# Changes to a minibinder against a Parasitengona FABP-like protein

The target is a fatty acid-binding protein (FABP)-like protein from Parasitengona.

Target sequence: MGDQFVGKWKMVHSDGYEEFLRVLGIPWLTRKAAVASPPTLEITKSANSWQIKTESTFKTSVIVFSLGQEFEEERMDGEKIKSTVTLENNVMIQRSKGSVDHTITREVANEVLKIVTIY

Starting binder sequence: SQTFRRLPAHPGLPTEEERIAQARLPVDSAEMFRLLARYNATDPKAKGGAELRARLEAKILPLIRKVAIYNRVLAGNMEAARAEGFDELLQ

Every structure and binding effect we discuss is a computed prediction, and none is an experimental measurement.

1. We begin with Ser1Glu, which is predicted to bind more loosely than the template, our best design so far and for now the starting sequence. At the tip of the binder's strand, serine hydrogen-bonds to target Asp15 through backbone and side chain. Glutamate keeps only the backbone pairing there, while reaching target Val116 and forming a salt bridge with target Lys114. The new charge pair apparently does not compensate, so serine stays.

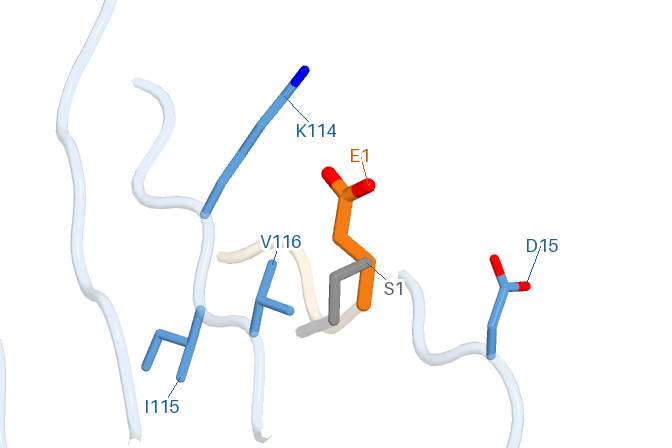
Ser1Glu, with the old side chain in gray, the new one in orange, and target Asp15, Lys114, Ile115 and Val116 in blue. Only one of the repeated predictions is pictured each time, with dashes for its possible hydrogen bonds; only those that persist from model to model count as bonds in the text.

2. Following Leu36Gln, the modelled complex is about equally stable. Leucine, in the binder's first helix, rests against target Leu29. Glutamine does too, and also meets target Thr30. Its methylene groups may stand in for leucine's nonpolar surface, but a tie leaves the template unchanged.

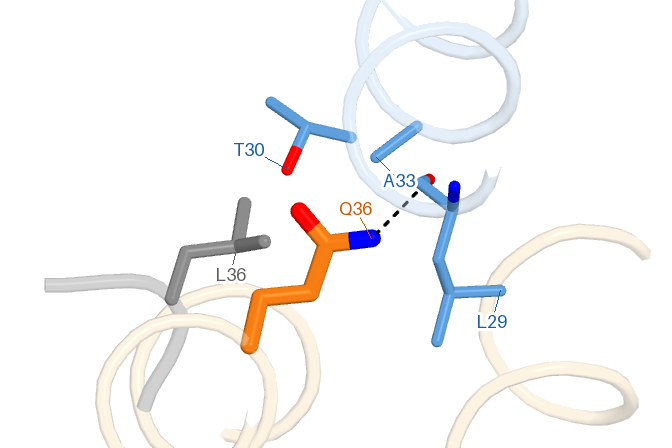
Leu36Gln beside target Leu29, Thr30 and Ala33.

3. For Ser1Tyr, the model expects binding to fall. Tyrosine lies against target His13, Asp15, Lys114 and Val116, and binder Thr3 picks up target Val112. As with glutamate, the backbone pairing with Asp15 survives while serine's other hydrogen bonds go. This end of the strand seems to prefer a small residue, and we keep serine.

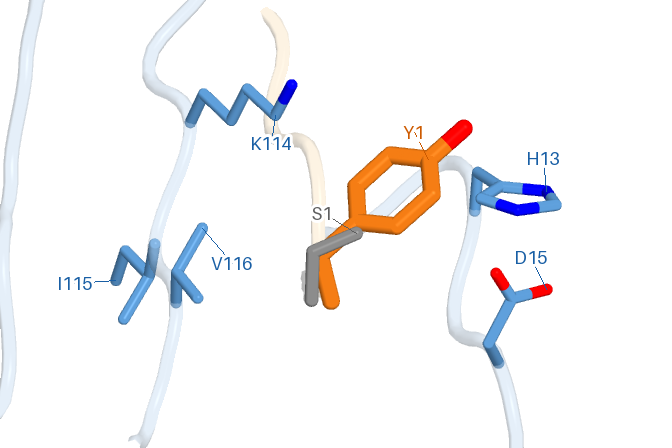
Ser1Tyr with target His13, Asp15, Lys114 and Val116.

4. Phe4His + Arg5Lys + Glu57Gln probably makes no difference to predicted binding. On the strand, histidine takes over phenylalanine's place among target Trp9, Lys10, Met11, Leu41, Leu113 and Ile115. Lysine keeps arginine's backbone pairing with target Lys10 and adds contact with Val12. In the second helix, glutamine meets target Trp28 and Leu29 as glutamate does. These preserved contacts may explain the tie, and the template stands.

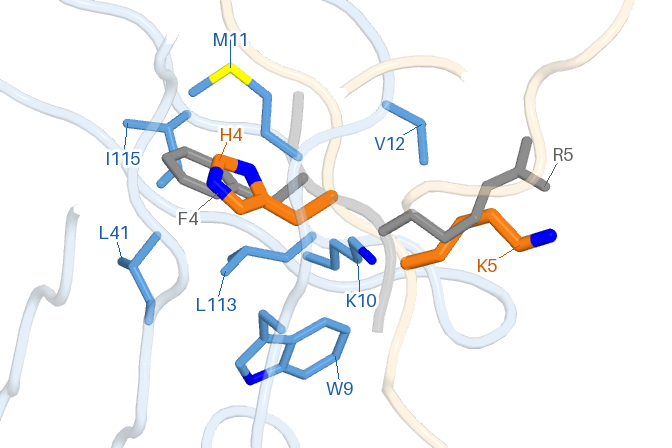
Phe4His + Arg5Lys among target Trp9, Lys10, Met11, Val12 and Leu113.

5. With Gln2Ile, computed binding is on par with the template. Either strand residue touches target Met11 and pairs its backbone with target Ile115. A more hydrophobic side chain finds no new partner, and glutamine stays.

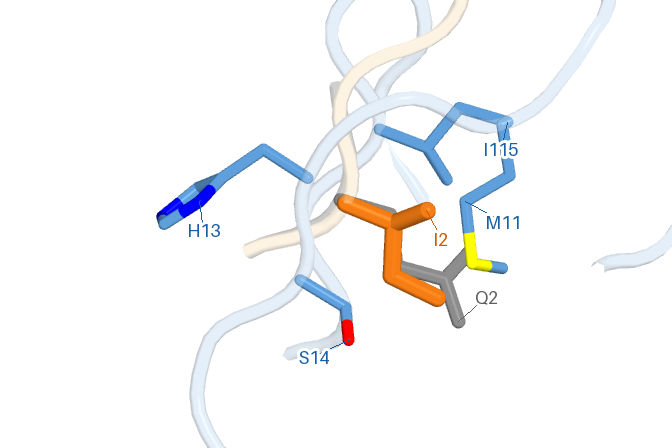
Gln2Ile near target Met11, His13, Ser14 and Ile115.

6. Following Arg72Phe, predicted stability is about the same. From the second helix, arginine hydrogen-bonds to the backbone of target Val35 and Ala36, whereas phenylalanine leans on target Pro38. Aromatic rings often sit well against proline, so this may be an even trade. We do not adopt it.

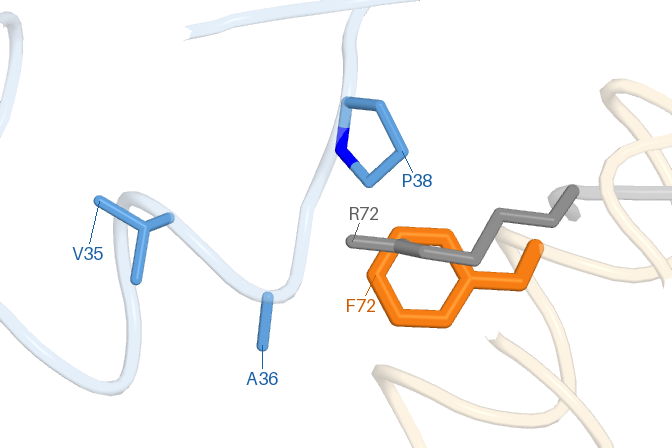
Arg72Phe beside target Val35, Ala36 and Pro38.

7. For Phe4Gln, binding is expected to hold. Glutamine loses target Leu41 but keeps the ring's other neighbours and the backbone pairing with target Leu113, and it hydrogen-bonds to the backbone of target Met11. Elsewhere, binder Tyr39 gains a hydrogen bond to target Trp28, while binder Ser1 loses its side-chain bond to target Asp15 and binder Arg6 its backbone pairing with target Glu111. Gains and losses may cancel, and phenylalanine stays.

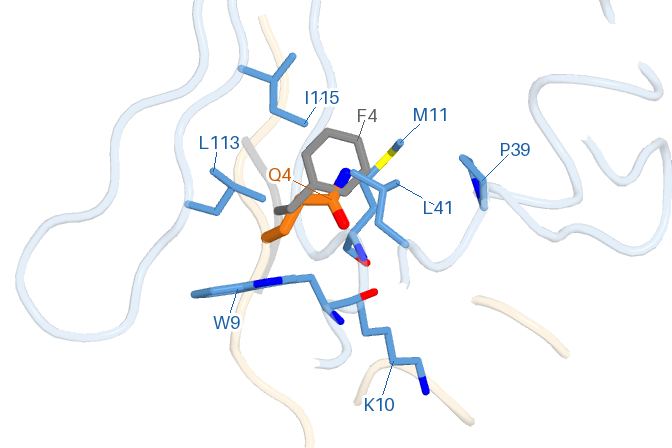
Phe4Gln among target Trp9, Met11, Leu41, Leu113 and Ile115.

8. Leu36Ala + Asn71Tyr + Arg72Met is predicted to impair binding severely. In the template, these helix positions touch target Leu29 and Pro38 and hydrogen-bond to the backbone of target Val35 and Ala36. The variant cannot be placed reliably on the target, so its contacts are unknown. We cannot blame any single change, and we drop all three.

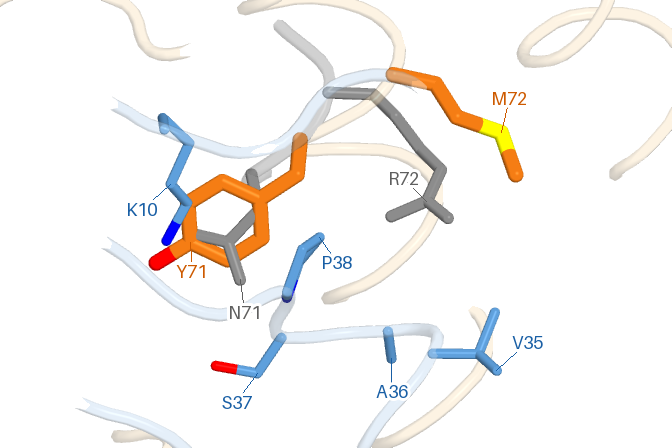
Asn71Tyr + Arg72Met, laid onto the earlier design's pose, near target Lys10, Val35, Ala36 and Pro38.

9. With Ile64Trp, the binder is predicted to be far looser than the template. Isoleucine, in the second helix, nestles against target Leu29, Lys32 and Ala33. The variant yields no trustworthy arrangement, so we can only infer that an indole is too bulky where these helices meet. Isoleucine stays.

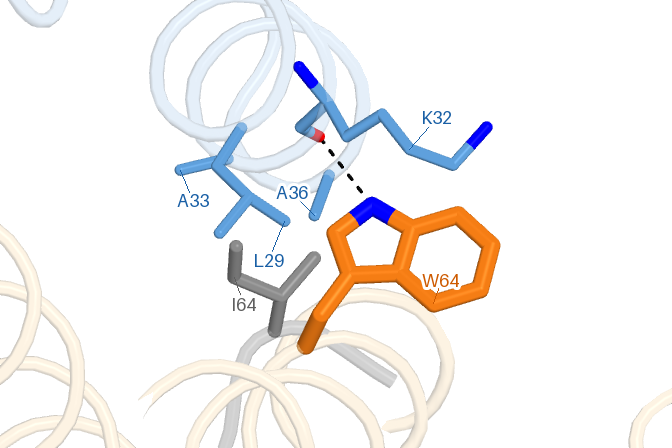
Ile64Trp facing target Leu29, Lys32, Ala33 and Ala36.

10. Following Ser1Asn + Val67Ile + Asn71Trp, the computed complex is much less stable. In the template, serine bonds to target Asp15, while in the second helix valine touches target Ala36 and asparagine bonds to that residue's backbone. Every replacement is larger, so crowding is plausible, but the binder's placement is too uncertain to locate the cause. We set the variant aside.

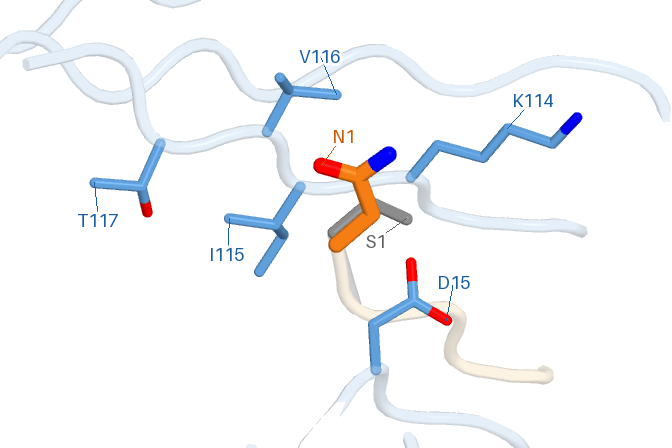
Ser1Asn near target Asp15, Lys114, Val116 and Thr117.

11. For Ile64Pro, the model expects binding to fall steeply. Again there is no dependable structure to show what becomes of the packing against target Leu29, Lys32 and Ala33. Proline lacks the backbone amide hydrogen that a helix uses, and may distort this one. Together with tryptophan, it suggests a position sensitive to shape, and we keep isoleucine.

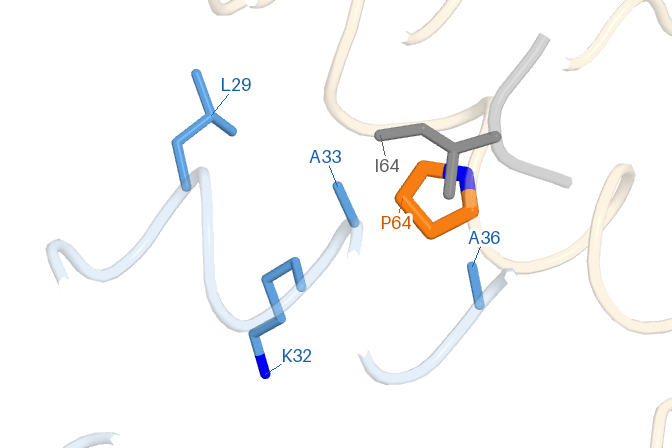
Ile64Pro facing target Leu29, Lys32, Ala33 and Ala36.

12. Phe4Glu probably leaves modelled binding where it is. Like glutamine, glutamate gives up target Leu41, keeps the other neighbours and bonds to the backbone of target Met11. Binder Tyr39 gains packing and a hydrogen bond with target Trp28, and binder Ser1 loses its side-chain bond to target Asp15. Every residue tried at binder position 4 keeps the backbone pairing with target Leu113, which may matter more than the ring. The template is unchanged.

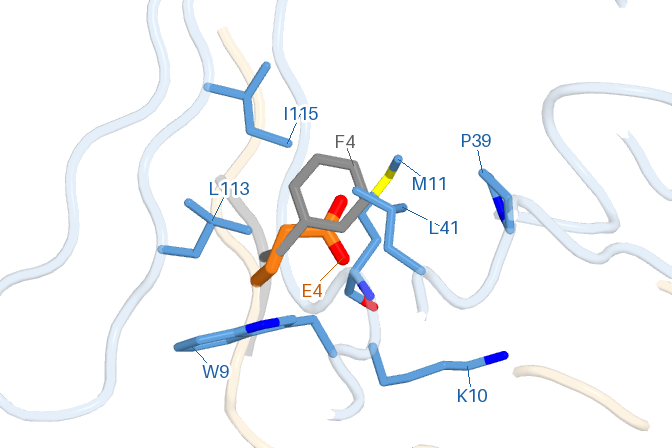
Phe4Glu among target Trp9, Met11, Leu41, Leu113 and Ile115.

13. Met32Lys is predicted to bind about as well as the template. Methionine, in the first helix, touches target Ala33, while the charged lysine finds no lasting partner. That nonpolar contact seems dispensable, but with nothing gained, methionine stays.

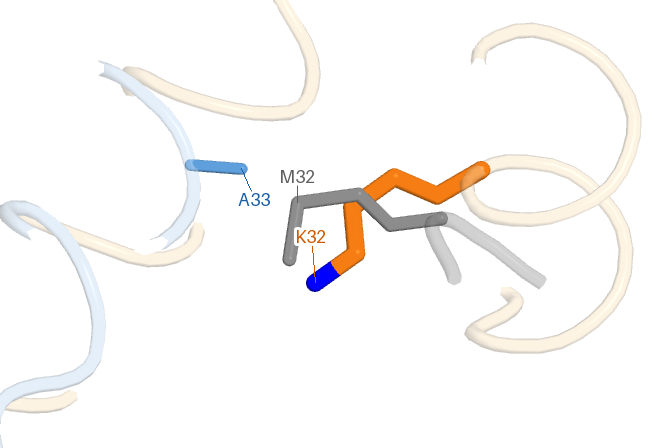
Met32Lys beside target Ala33.

14. Following Glu57Asp + Ile60Ala + Leu61Thr, the modelled complex is less stable. Together, the original second-helix residues cover target Trp28 and Leu29. Now aspartate only grazes that pair, alanine scarcely reaches Leu29, and threonine makes no persistent contact. Shorter side chains probably leave this hydrophobic patch exposed, though we cannot separate their effects. None is kept.

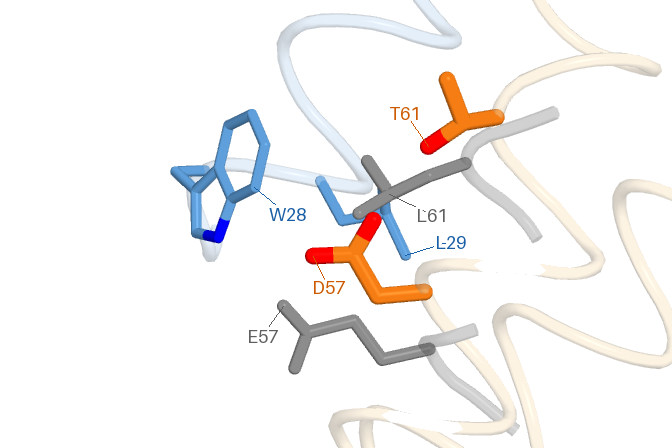
Glu57Asp + Leu61Thr beside target Trp28 and Leu29.

15. For Asn71Val, binding is expected to fall. Asparagine hydrogen-bonds to the backbone of target Ala36 and touches Pro38, and valine exchanges this for contact with target Lys10. Valine's side chain cannot hydrogen-bond and is not especially suited to a helix, and either may explain the loss. Asparagine stays.

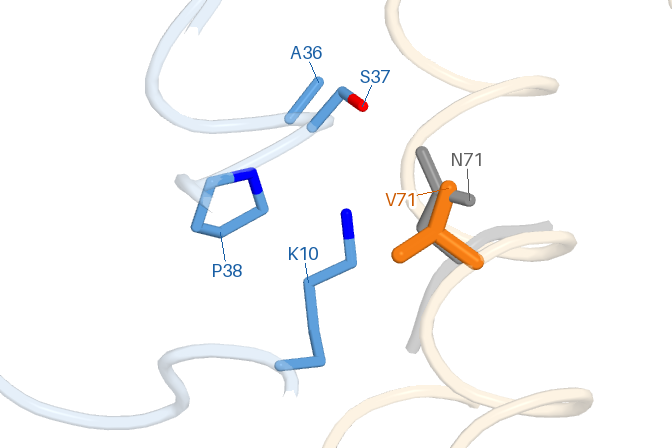
Asn71Val near target Lys10, Ala36, Ser37 and Pro38.

16. Leu7Ile is predicted to improve binding. In the loop just after the binder's strand, leucine pairs its backbone with target Lys8 and lies against Lys8 and Lys10. Isoleucine keeps all of this and adds target Trp9. Its beta-branched shape favors an extended backbone and may fit the target's strand more closely. This variant becomes the template.

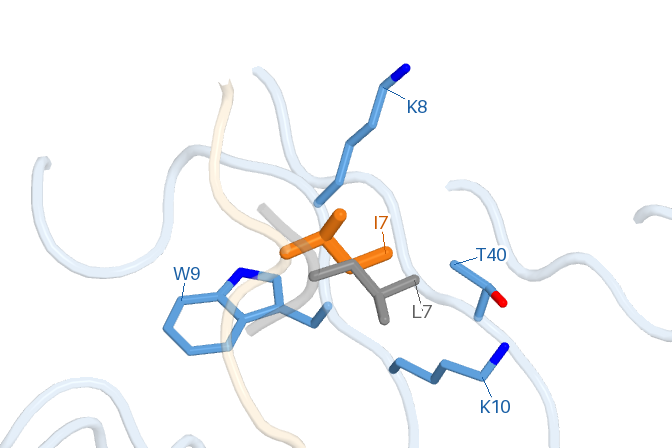
Leu7Ile alongside target Lys8, Trp9, Lys10 and Thr40.

17. With Ala68Gly, computed binding is level with the new template. Alanine's methyl group, on the second helix, rests on target Ala36, which glycine only brushes. Binder Arg72 gains a hydrogen bond to the backbone of target Val35 relative to this template, perhaps offsetting the loss. We do not take up this variant.

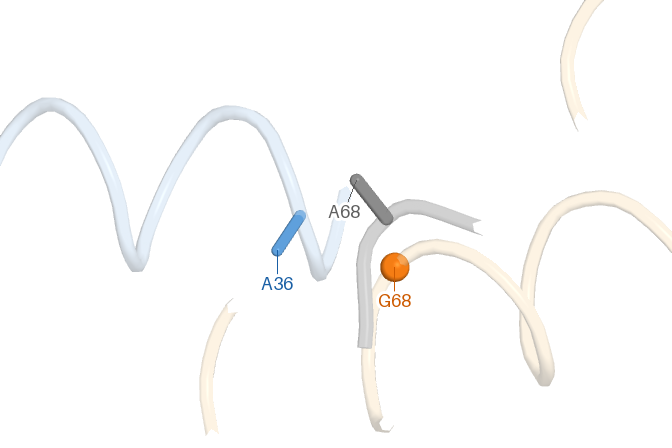
Ala68Gly beside target Ala36.

18. Following Gln22Lys + Leu25Val + Ala68Gly, the complex is predicted to be more stable. Positions 22 and 25, in the binder's first helix, have no sustained target contact before or after. Glycine again only skims target Ala36, and binder Ser1 loses a hydrogen bond from its backbone to target Asp15. The contacts do not explain the gain. Since Ala68Gly alone is neutral, the first-helix changes probably contribute, possibly in concert with it. All three enter the template.

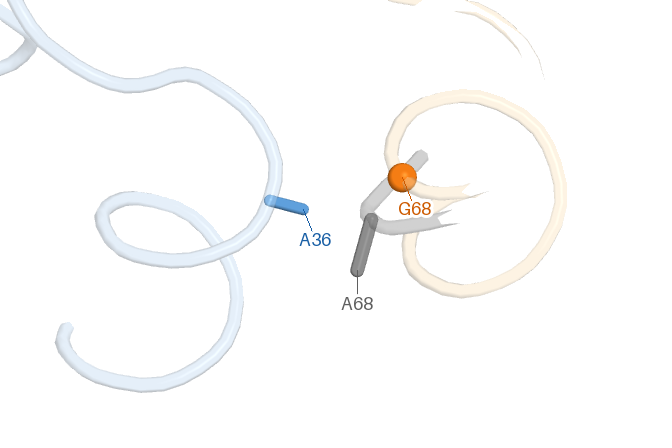
Ala68Gly shown with target Ala36.

19. For Pro26Ala, the model expects binding to rise. Neither residue holds a target contact from this site in the first helix, but other contacts shift. Binder Val25 now meets target Thr57, binder Gln2 reaches target Ser14, and binder Phe4 reaches target Pro39, while binder Ser1 loses its side-chain bond to target Asp15. Removing proline's rigid ring may let the helix, and the binder around it, settle differently. We keep the change.

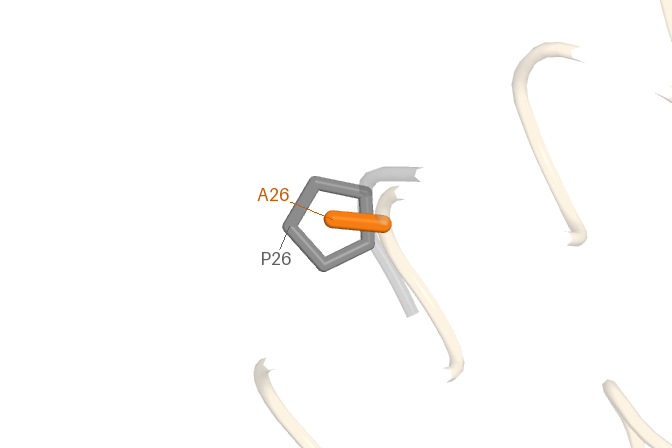
Pro26Ala, with the old binder laid onto the new pose and no target residue close enough to draw.

The best design overall carries Leu7Ile + Gln22Lys + Leu25Val + Pro26Ala + Ala68Gly. It is predicted to bind far better than the starting design, with a confidently modelled interface.

Final binder sequence: SQTFRRIPAHPGLPTEEERIAKARVAVDSAEMFRLLARYNATDPKAKGGAELRARLEAKILPLIRKVGIYNRVLAGNMEAARAEGFDELLQ

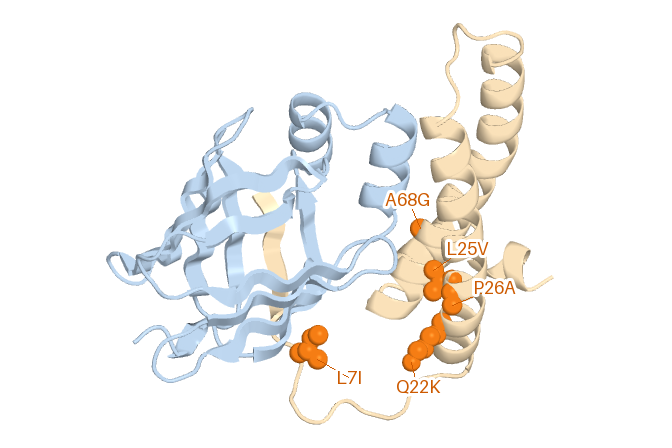
The whole final complex, with the target in pale blue, the binder in pale orange and the side chains that differ from the start as orange spheres.

So what does this target want? The predictions favor a strand that pairs its backbone with the target's, running from binder Ser1 at target Asp15 into the loop where binder Ile7 meets target Lys8. Position 1 does better with small serine than with glutamate or tyrosine, although its side-chain hydrogen bond appears dispensable. Position 7 prefers isoleucine to leucine. Between them, position 2 accepts isoleucine, and position 4 accepts polar residues despite its largely hydrophobic surroundings.

On the binder's helices, the predictions favor side chains at 57, 60 and 61 that are long enough, as a group, to cover target Trp28 and Leu29. They also favor a medium-sized aliphatic residue, isoleucine, at 64, and asparagine at 71 to bond with the backbone of target Ala36. Binder positions 32, 36, 68 and 72 tolerate the single changes tried. Away from direct contact, alanine is preferred to proline at 26, in a helix that already carries Lys22 and Val25.

The changes to avoid, on these predictions, are tryptophan or proline at binder position 64, valine at 71, the combinations tried with a large aromatic at 71, long or bulky residues at 1, and joint shortening of the side chains over target Trp28 and Leu29.